Q: The target is a TPR repeat-containing protein from Desulfovibrionaceae.

Target sequence: MPALKDSSTPHVAGGAGSAAGFEQQIEETKKLLESQPDSVNLWTKLGNLYFDTDQYAKAIDAYSKSLAIEPDNAHVLTDLGVMYRRSGNPQKAVENFDKAILAAPKHETARLNKGIVLYYDLKDKAGAIQAWNGLVQMNPGARTPNGKLVKDMIRDLS

Starting nanobody, numbered sequentially like the target: QVQLQESGGGLVQAGGSLRLSCAASGSLSSFGKVGWYRQAPGKQRELVAAIASSGIIVYANSVKGRFTISRDNAANTVYLQMNSLKPEDTAVYYCNVKAGRGVPLGADYWGQGTQVTVSS

Computed backbone of the complex, before any changes:
């Protein structure tokens, strides 16, 4: 007698299955790194997995190893800066955003993030406005994630 | 500015269940990451569960298998189903939203918290 299956609720990614998928990807990446310890892509992937799950110290370590191999990756530098901010080190966050801007002067996210950390974390309004003016000079149409023009944000804060 | 409002906390006996809700005043789909944190008296705030923008979900080891995080973007709400509750789960639970990876930063948003008390 065949059993009826009742599959009625779309499950939220959650519980053991979704957690195992994330943890499995971390363990697989770490295992690959045992045999490929100089892979910039695997270190960046590991950093991304730790970033996405709020494992700040582990993300910092993985991204730092990626940058030891390829020091001028503006995207990795920007993500490392975010991890430093979230771990309570806004000065190192700004340092890494500055490195990202040096490596890729047109990197809009790094410029916006630098201003955000200067303004909110370091209470440096003038420095924040300078960073955002640099962004607006490069791209007058630059917007915050909420759709507000950066130049309008500067005006409203000045 | 986004406001987050937690609800569903309370007093429950050990082994019981609670479902926490976090309603957002703005669209949750515009945030890359949603999470639940808790803070017990005298302790640092700690991550309980999060959903990254990629859809990856993480749980603290202490709640794995007992708690389930979910989000309903149409209702602009994040949930935490807490089963098999223990006295060690007693804490103020906070909802949090923040920028995901690759998204420009904004201010992080926190709710005011909801108390969960688990009695023996």

A: All structures and binding outcomes here are computed, with designs judged by a model's score for the interface and nothing measured.

Q: What happens with aspartate in place of Gly100 and isoleucine in place of Pro104, both in the binder's CDR3 loop?

A: The predicted effect is negative. Gly100 grazes target Phe51, and Pro104 rests on target Thr109, Leu112 and Pro145. The candidate has no reliable pose, so contacts cannot explain the decline.

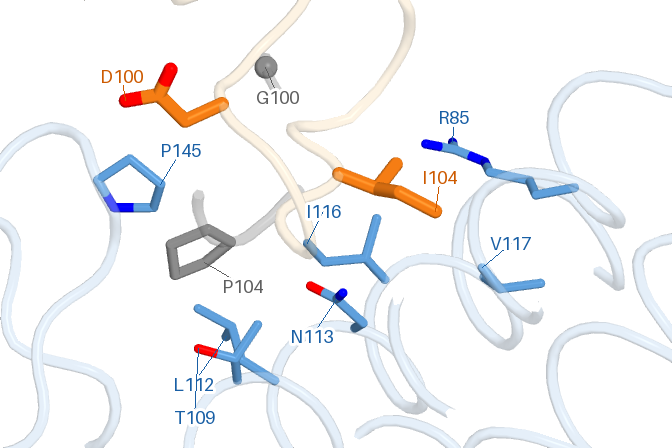
Asp100 and Ile104 are overlaid on the earlier pose near target Leu112 and Pro145, with old side chains gray, new ones orange and target residues blue. These views use one predicted model apiece and draw its polar contacts as dashes; the description keeps to bonds found in a majority of the models.

Q: And proline in place of Arg101, with leucine in place of Val103?

A: Predicted affinity is lower. Val103 only brushes target Thr109, but Arg101 lies against target Asn48, Phe51 and Asp79 and forms a salt bridge with Asp52. Proline cannot supply that charge, though the pose is too uncertain to assign a cause.

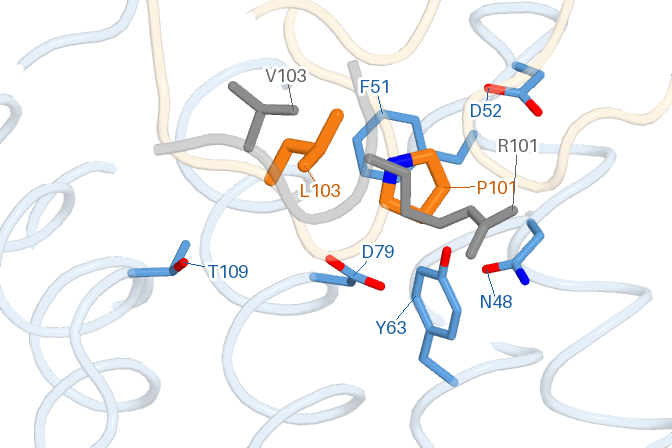
Pro101 and Leu103 appear with target Phe51, Asp52, Asp79 and Thr109.

Q: What about leucine in place of Val58 in CDR2, with alanine in place of Val103?

A: This candidate is superior by the score and becomes the running best. Position 58 keeps target Phe22 and trades Thr53 for Asp52, while binder Ala60 also reaches Phe22. Ala103 makes only glancing contact. Leucine's extra length may improve the fit, but the substitutions come together.

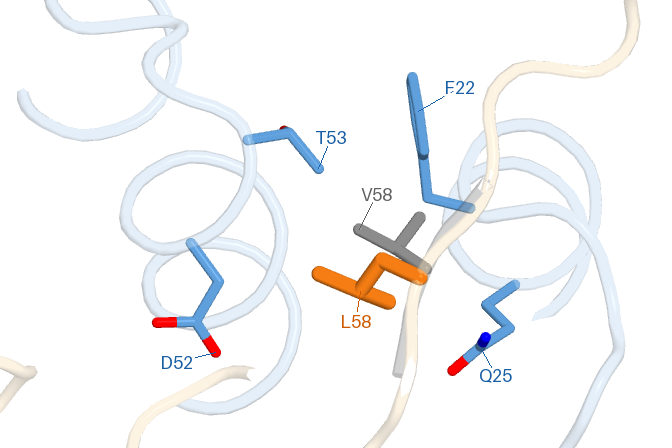
Leu58 is shown with target Phe22, Asp52 and Thr53, the old binder overlaid on the new pose.

Q: How does threonine in place of Lys33, in CDR1, fare?

A: It is predicted to destabilize the complex greatly. Lys33 forms a salt bridge with target Asp54 and a hydrogen bond to the Asp52 backbone. Short, neutral threonine makes neither, which probably explains why the pose shifts and binder Leu58 and Tyr59 leave target Phe22.

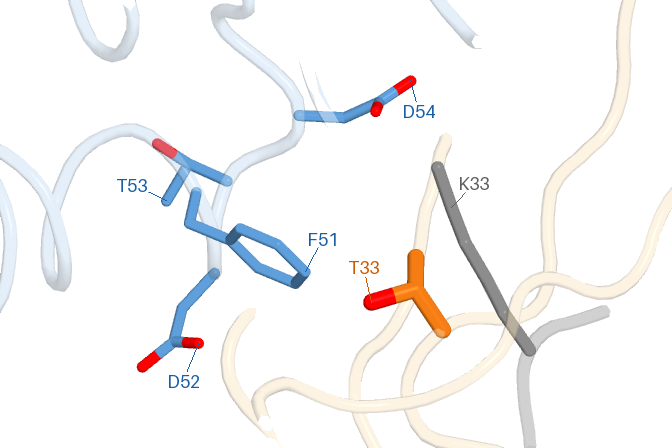
Thr33 is shown near target Asp52 and Asp54.

Q: Leucine in place of Arg101, plus tyrosine in place of Pro104?

A: The result is expected to be a weaker binder. Leu101 retains only target Phe51, giving up the Asp52 salt bridge. Tyr104 adds target Ile116 and Thr144, but the binder moves and its Leu105 loses Ile116. Either substitution could be responsible.

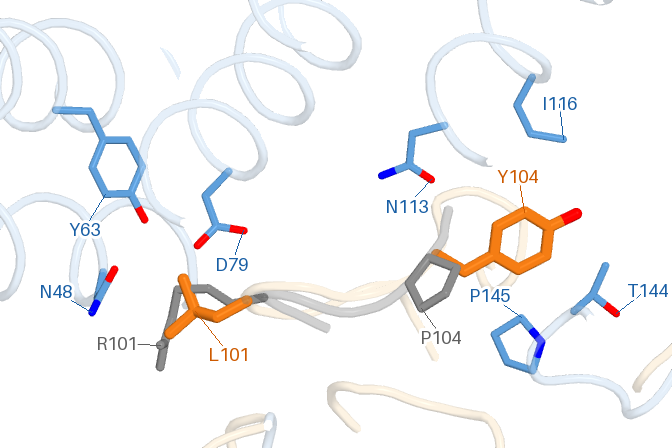
Leu101 and Tyr104 appear with target Asn48, Asp79, Ile116 and Pro145.

Q: What does methionine in place of Lys98, in CDR3, do?

A: It lowers predicted affinity. Methionine still lies against target Arg86 but cannot form the salt bridge with Asp54. That pairing seems to outweigh any repulsion between lysine and Arg86.

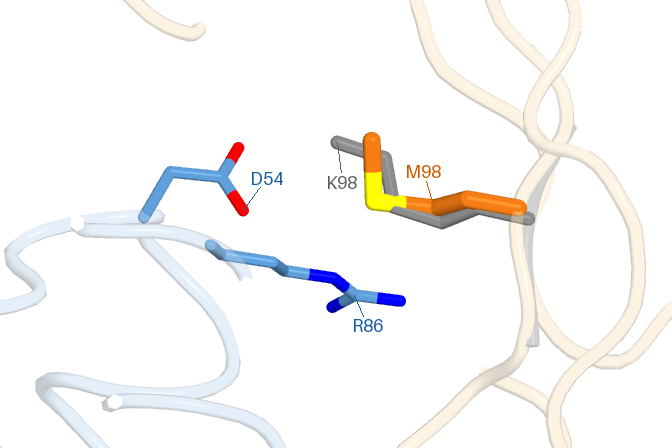
Met98 is shown with target Asp54 and Arg86.

Q: Suppose arginine goes in place of Lys33 and tyrosine in place of Leu105?

A: That candidate is inferior by the score. Arg33 preserves the bonds to target Asp52 and Asp54. Leu105 nestles among target Val82, Arg85, Asn113 and Ile116, whereas Tyr105 hydrogen-bonds to target Tyr120 in a shifted pose. Leaving that largely nonpolar pocket may be the cost.

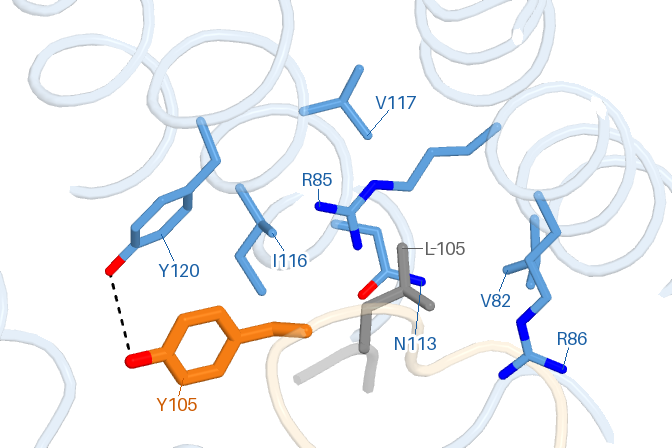
Tyr105 is shown with target Val82, Ile116 and Tyr120.

Q: How about alanine in place of Ile56 in CDR2, and leucine in place of Gly106 in CDR3?

A: The pair is predicted to destabilize the complex. Position 56 has no consistent contact either way. Gly106 skims target Arg85, while Leu106 meets target Pro145 as the pose changes. The contacts offer no clear explanation.

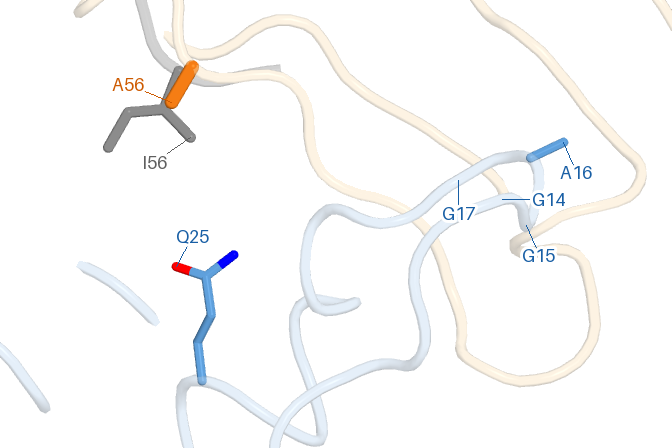
Ala56 appears with target Gly14 through Gly17 and Gln25.

Q: And leucine in place of Pro104?

A: Predicted affinity is much lower. Leu104 leaves target Leu112 and Pro145 for the pocket Leu105 normally fills. Binder Lys98 loses its salt bridge to target Asp54, and Ala99 its backbone hydrogen bond to target Arg86. Proline's rigid ring probably keeps the loop in register.

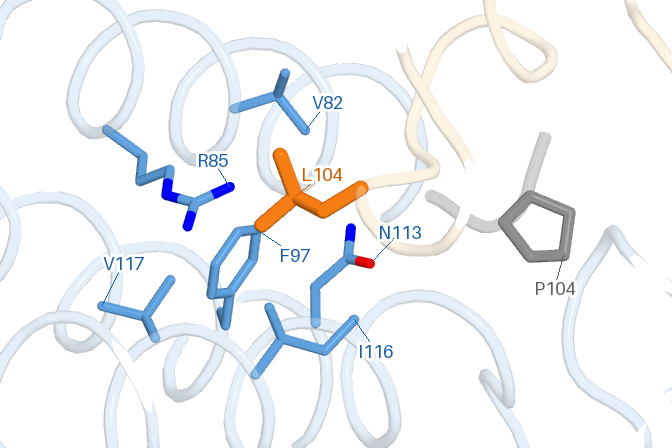
Leu104 is shown with target Val82, Phe97 and Ile116, the old binder overlaid on the new pose.

Q: What follows from arginine in place of Lys33, with aspartate in place of Arg101?

A: The predicted effect is negative. Arg33 keeps lysine's contacts, but Asp101 loses all of Arg101's and merely grazes target Asn113 in an altered pose. Target Asp52 and Asp79 would plausibly repel an acidic side chain.

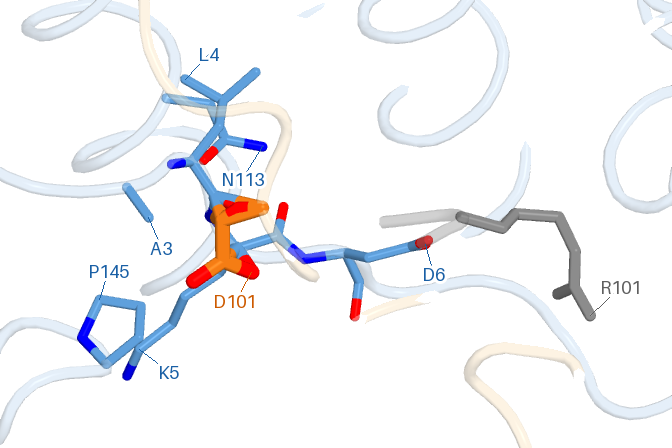
Asp101 appears with target Asn113 and Pro145, the old binder overlaid on the new pose.

Q: Isoleucine in place of Leu58, together with phenylalanine in place of Leu105?

A: A far weaker binder is expected. Phe105 keeps the pocket and adds target Phe97 and Val117, but the pose shifts and Ile58 holds neither target Phe22 nor Asp52. Isoleucine's branching near the backbone or phenylalanine's bulk could be at fault.

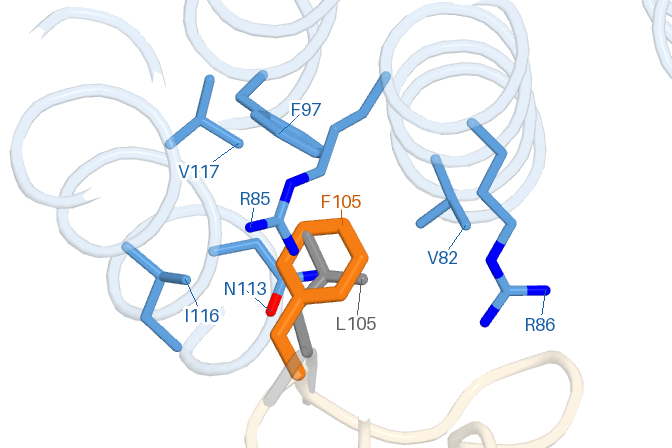
Phe105 is shown with target Val82, Phe97, Ile116 and Val117.

Q: What about asparagine in place of Lys33 and valine in place of Leu58?

A: By the score, this is inferior. Neutral Asn33 only brushes the target's acidic patch, losing the Asp54 salt bridge, as threonine does. Val58 returns to target Phe22 and Thr53, while binder Tyr59 and Ala60 come off Phe22. Both substitutions may contribute.

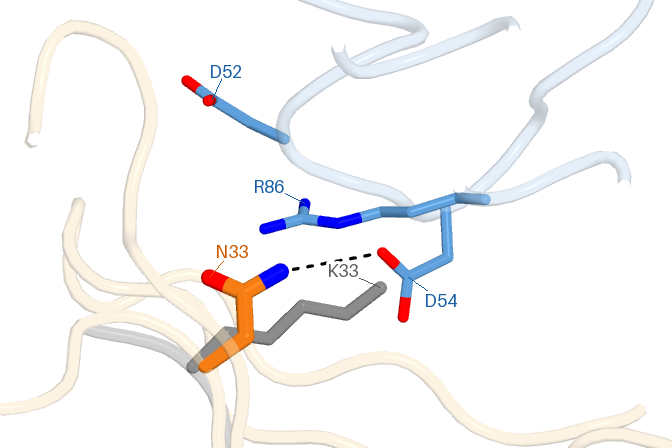
Asn33 appears with target Asp52, Asp54 and Arg86, the old binder overlaid on the new pose.

Q: How does tyrosine in place of Leu105 do alone?

A: It is predicted to destabilize the complex. Tyr105 keeps the backbone hydrogen bond to target Asn113 but loses Ile116, and the binder shifts. The pocket seems to prefer a compact aliphatic group to a large ring with a polar tip.

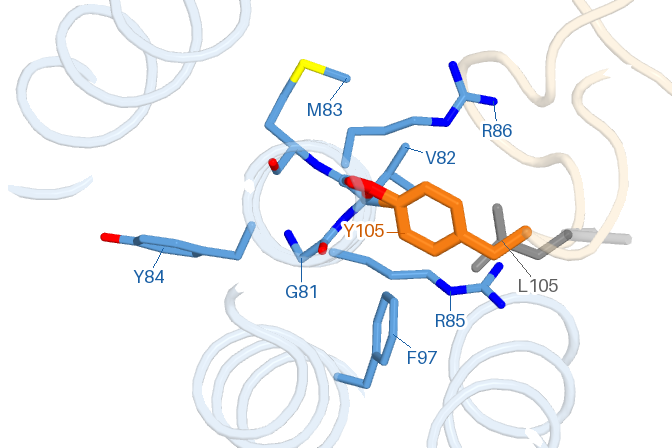
Tyr105 is shown with target Val82, Arg85 and Phe97.

Q: And alanine in place of Gly55 with tryptophan in place of Leu58, both in CDR2?

A: The predicted effect is strongly negative. Ala55 adds a faint contact with target Ala19. Trp58 lies on target Phe22 and Thr53, but binder Tyr59 loses its backbone hydrogen bond to Phe22, and Ala60 and Asn61 lose contacts too. The large ring may displace this stretch, though alanine could also strain the loop.

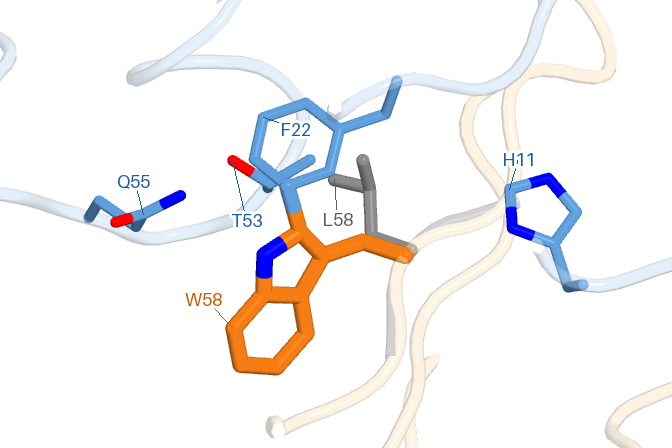
Trp58 is shown with target Phe22 and Thr53, the old binder overlaid on the new pose.

Q: What does asparagine in place of Gly102, in CDR3, bring?

A: Predicted affinity is higher, making this the running best. Asn102 keeps glycine's backbone hydrogen bond to target Asp79, and its side chain hydrogen-bonds to target His75 and Asp79. The amide apparently engages polar partners that glycine cannot reach.

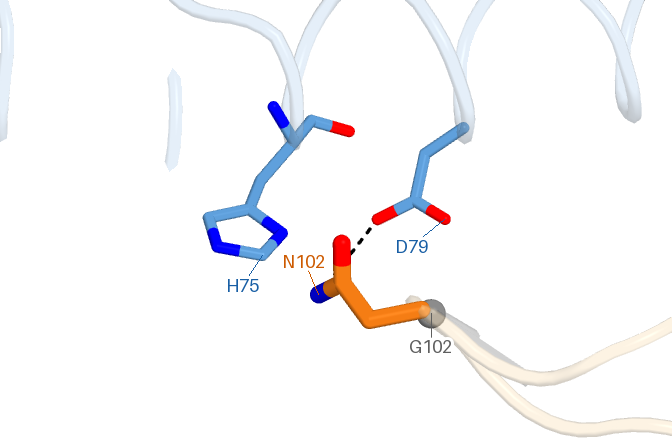
Asn102 appears with target His75 and Asp79.

Q: And arginine in place of Lys33, by itself?

A: Predicted affinity is essentially unchanged, so Lys33 stays. Despite a shifted pose and less packing on target Asp52, arginine keeps the hydrogen bond to that residue's backbone and the Asp54 salt bridge. A long, positive side chain seems to be what matters.

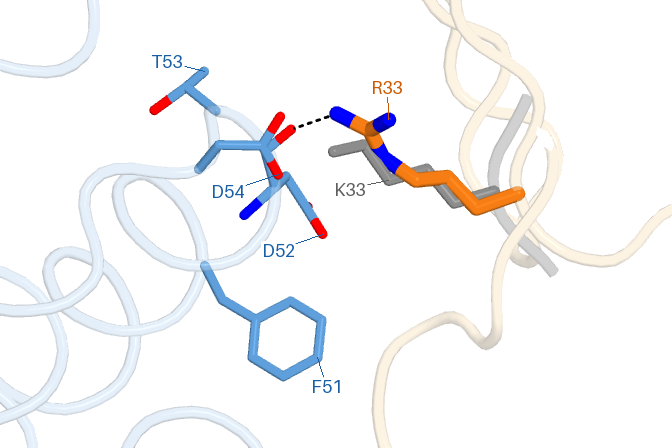
Arg33 is shown with target Asp52 and Asp54.

Q: What about serine in place of Ala99 and isoleucine in place of Tyr109, both in CDR3?

A: They are predicted to stabilize the complex, and both join the running best. Ser99 keeps the backbone hydrogen bond to target Arg86 and adds one through its hydroxyl. Binder position 109 stays clear of the target. Serine is the likelier contributor, but neither substitution appears alone.

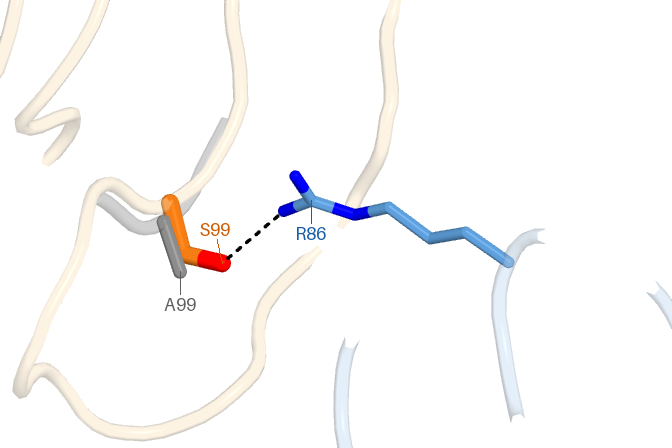
Ser99 is shown with target Arg86.

Q: Which design is best overall?

A: That last candidate, which carries Leu58, Ser99, Asn102, Ala103 and Ile109. It has a confidently modelled interface and is expected to be a much stronger binder than the starting nanobody.

Final sequence: QVQLQESGGGLVQAGGSLRLSCAASGSLSSFGKVGWYRQAPGKQRELVAAIASSGIILYANSVKGRFTISRDNAANTVYLQMNSLKPEDTAVYYCNVKSGRNAPLGADIWGQGTQVTVSS

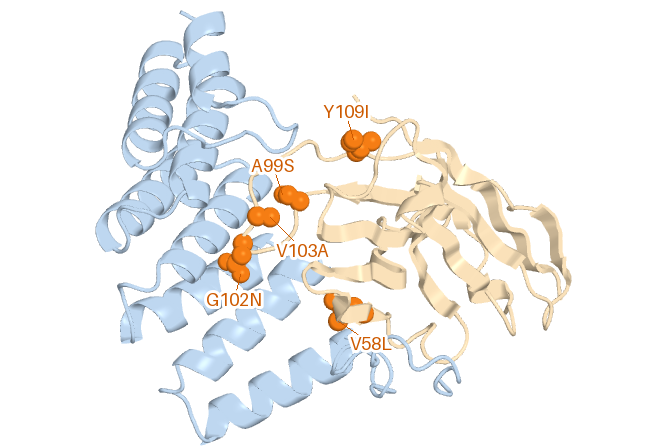
The final complex shows the target in pale blue and the binder in pale orange, with side chains that differ from the start as orange spheres.

Q: What does this target want from a binder?

A: The predictions favor positive charge facing the target's Asp52 and Asp54: lysine or arginine at binder position 33, lysine at 98 and arginine at 101. They favor leucine at 58 against target Phe22, proline at 104, and leucine at 105 in the pocket around target Val82 and Ile116. Small polar side chains suit the neighboring sites, with Asn102 reaching target His75 and Asp79 and, less certainly, Ser99 reaching target Arg86.

They disfavor removing those positive charges, replacing Pro104, or putting aromatic rings at 58 or 105, although several of these substitutions appear only in pairs. Extra contacts at one residue tend not to help when the rest of the binder slips out of position.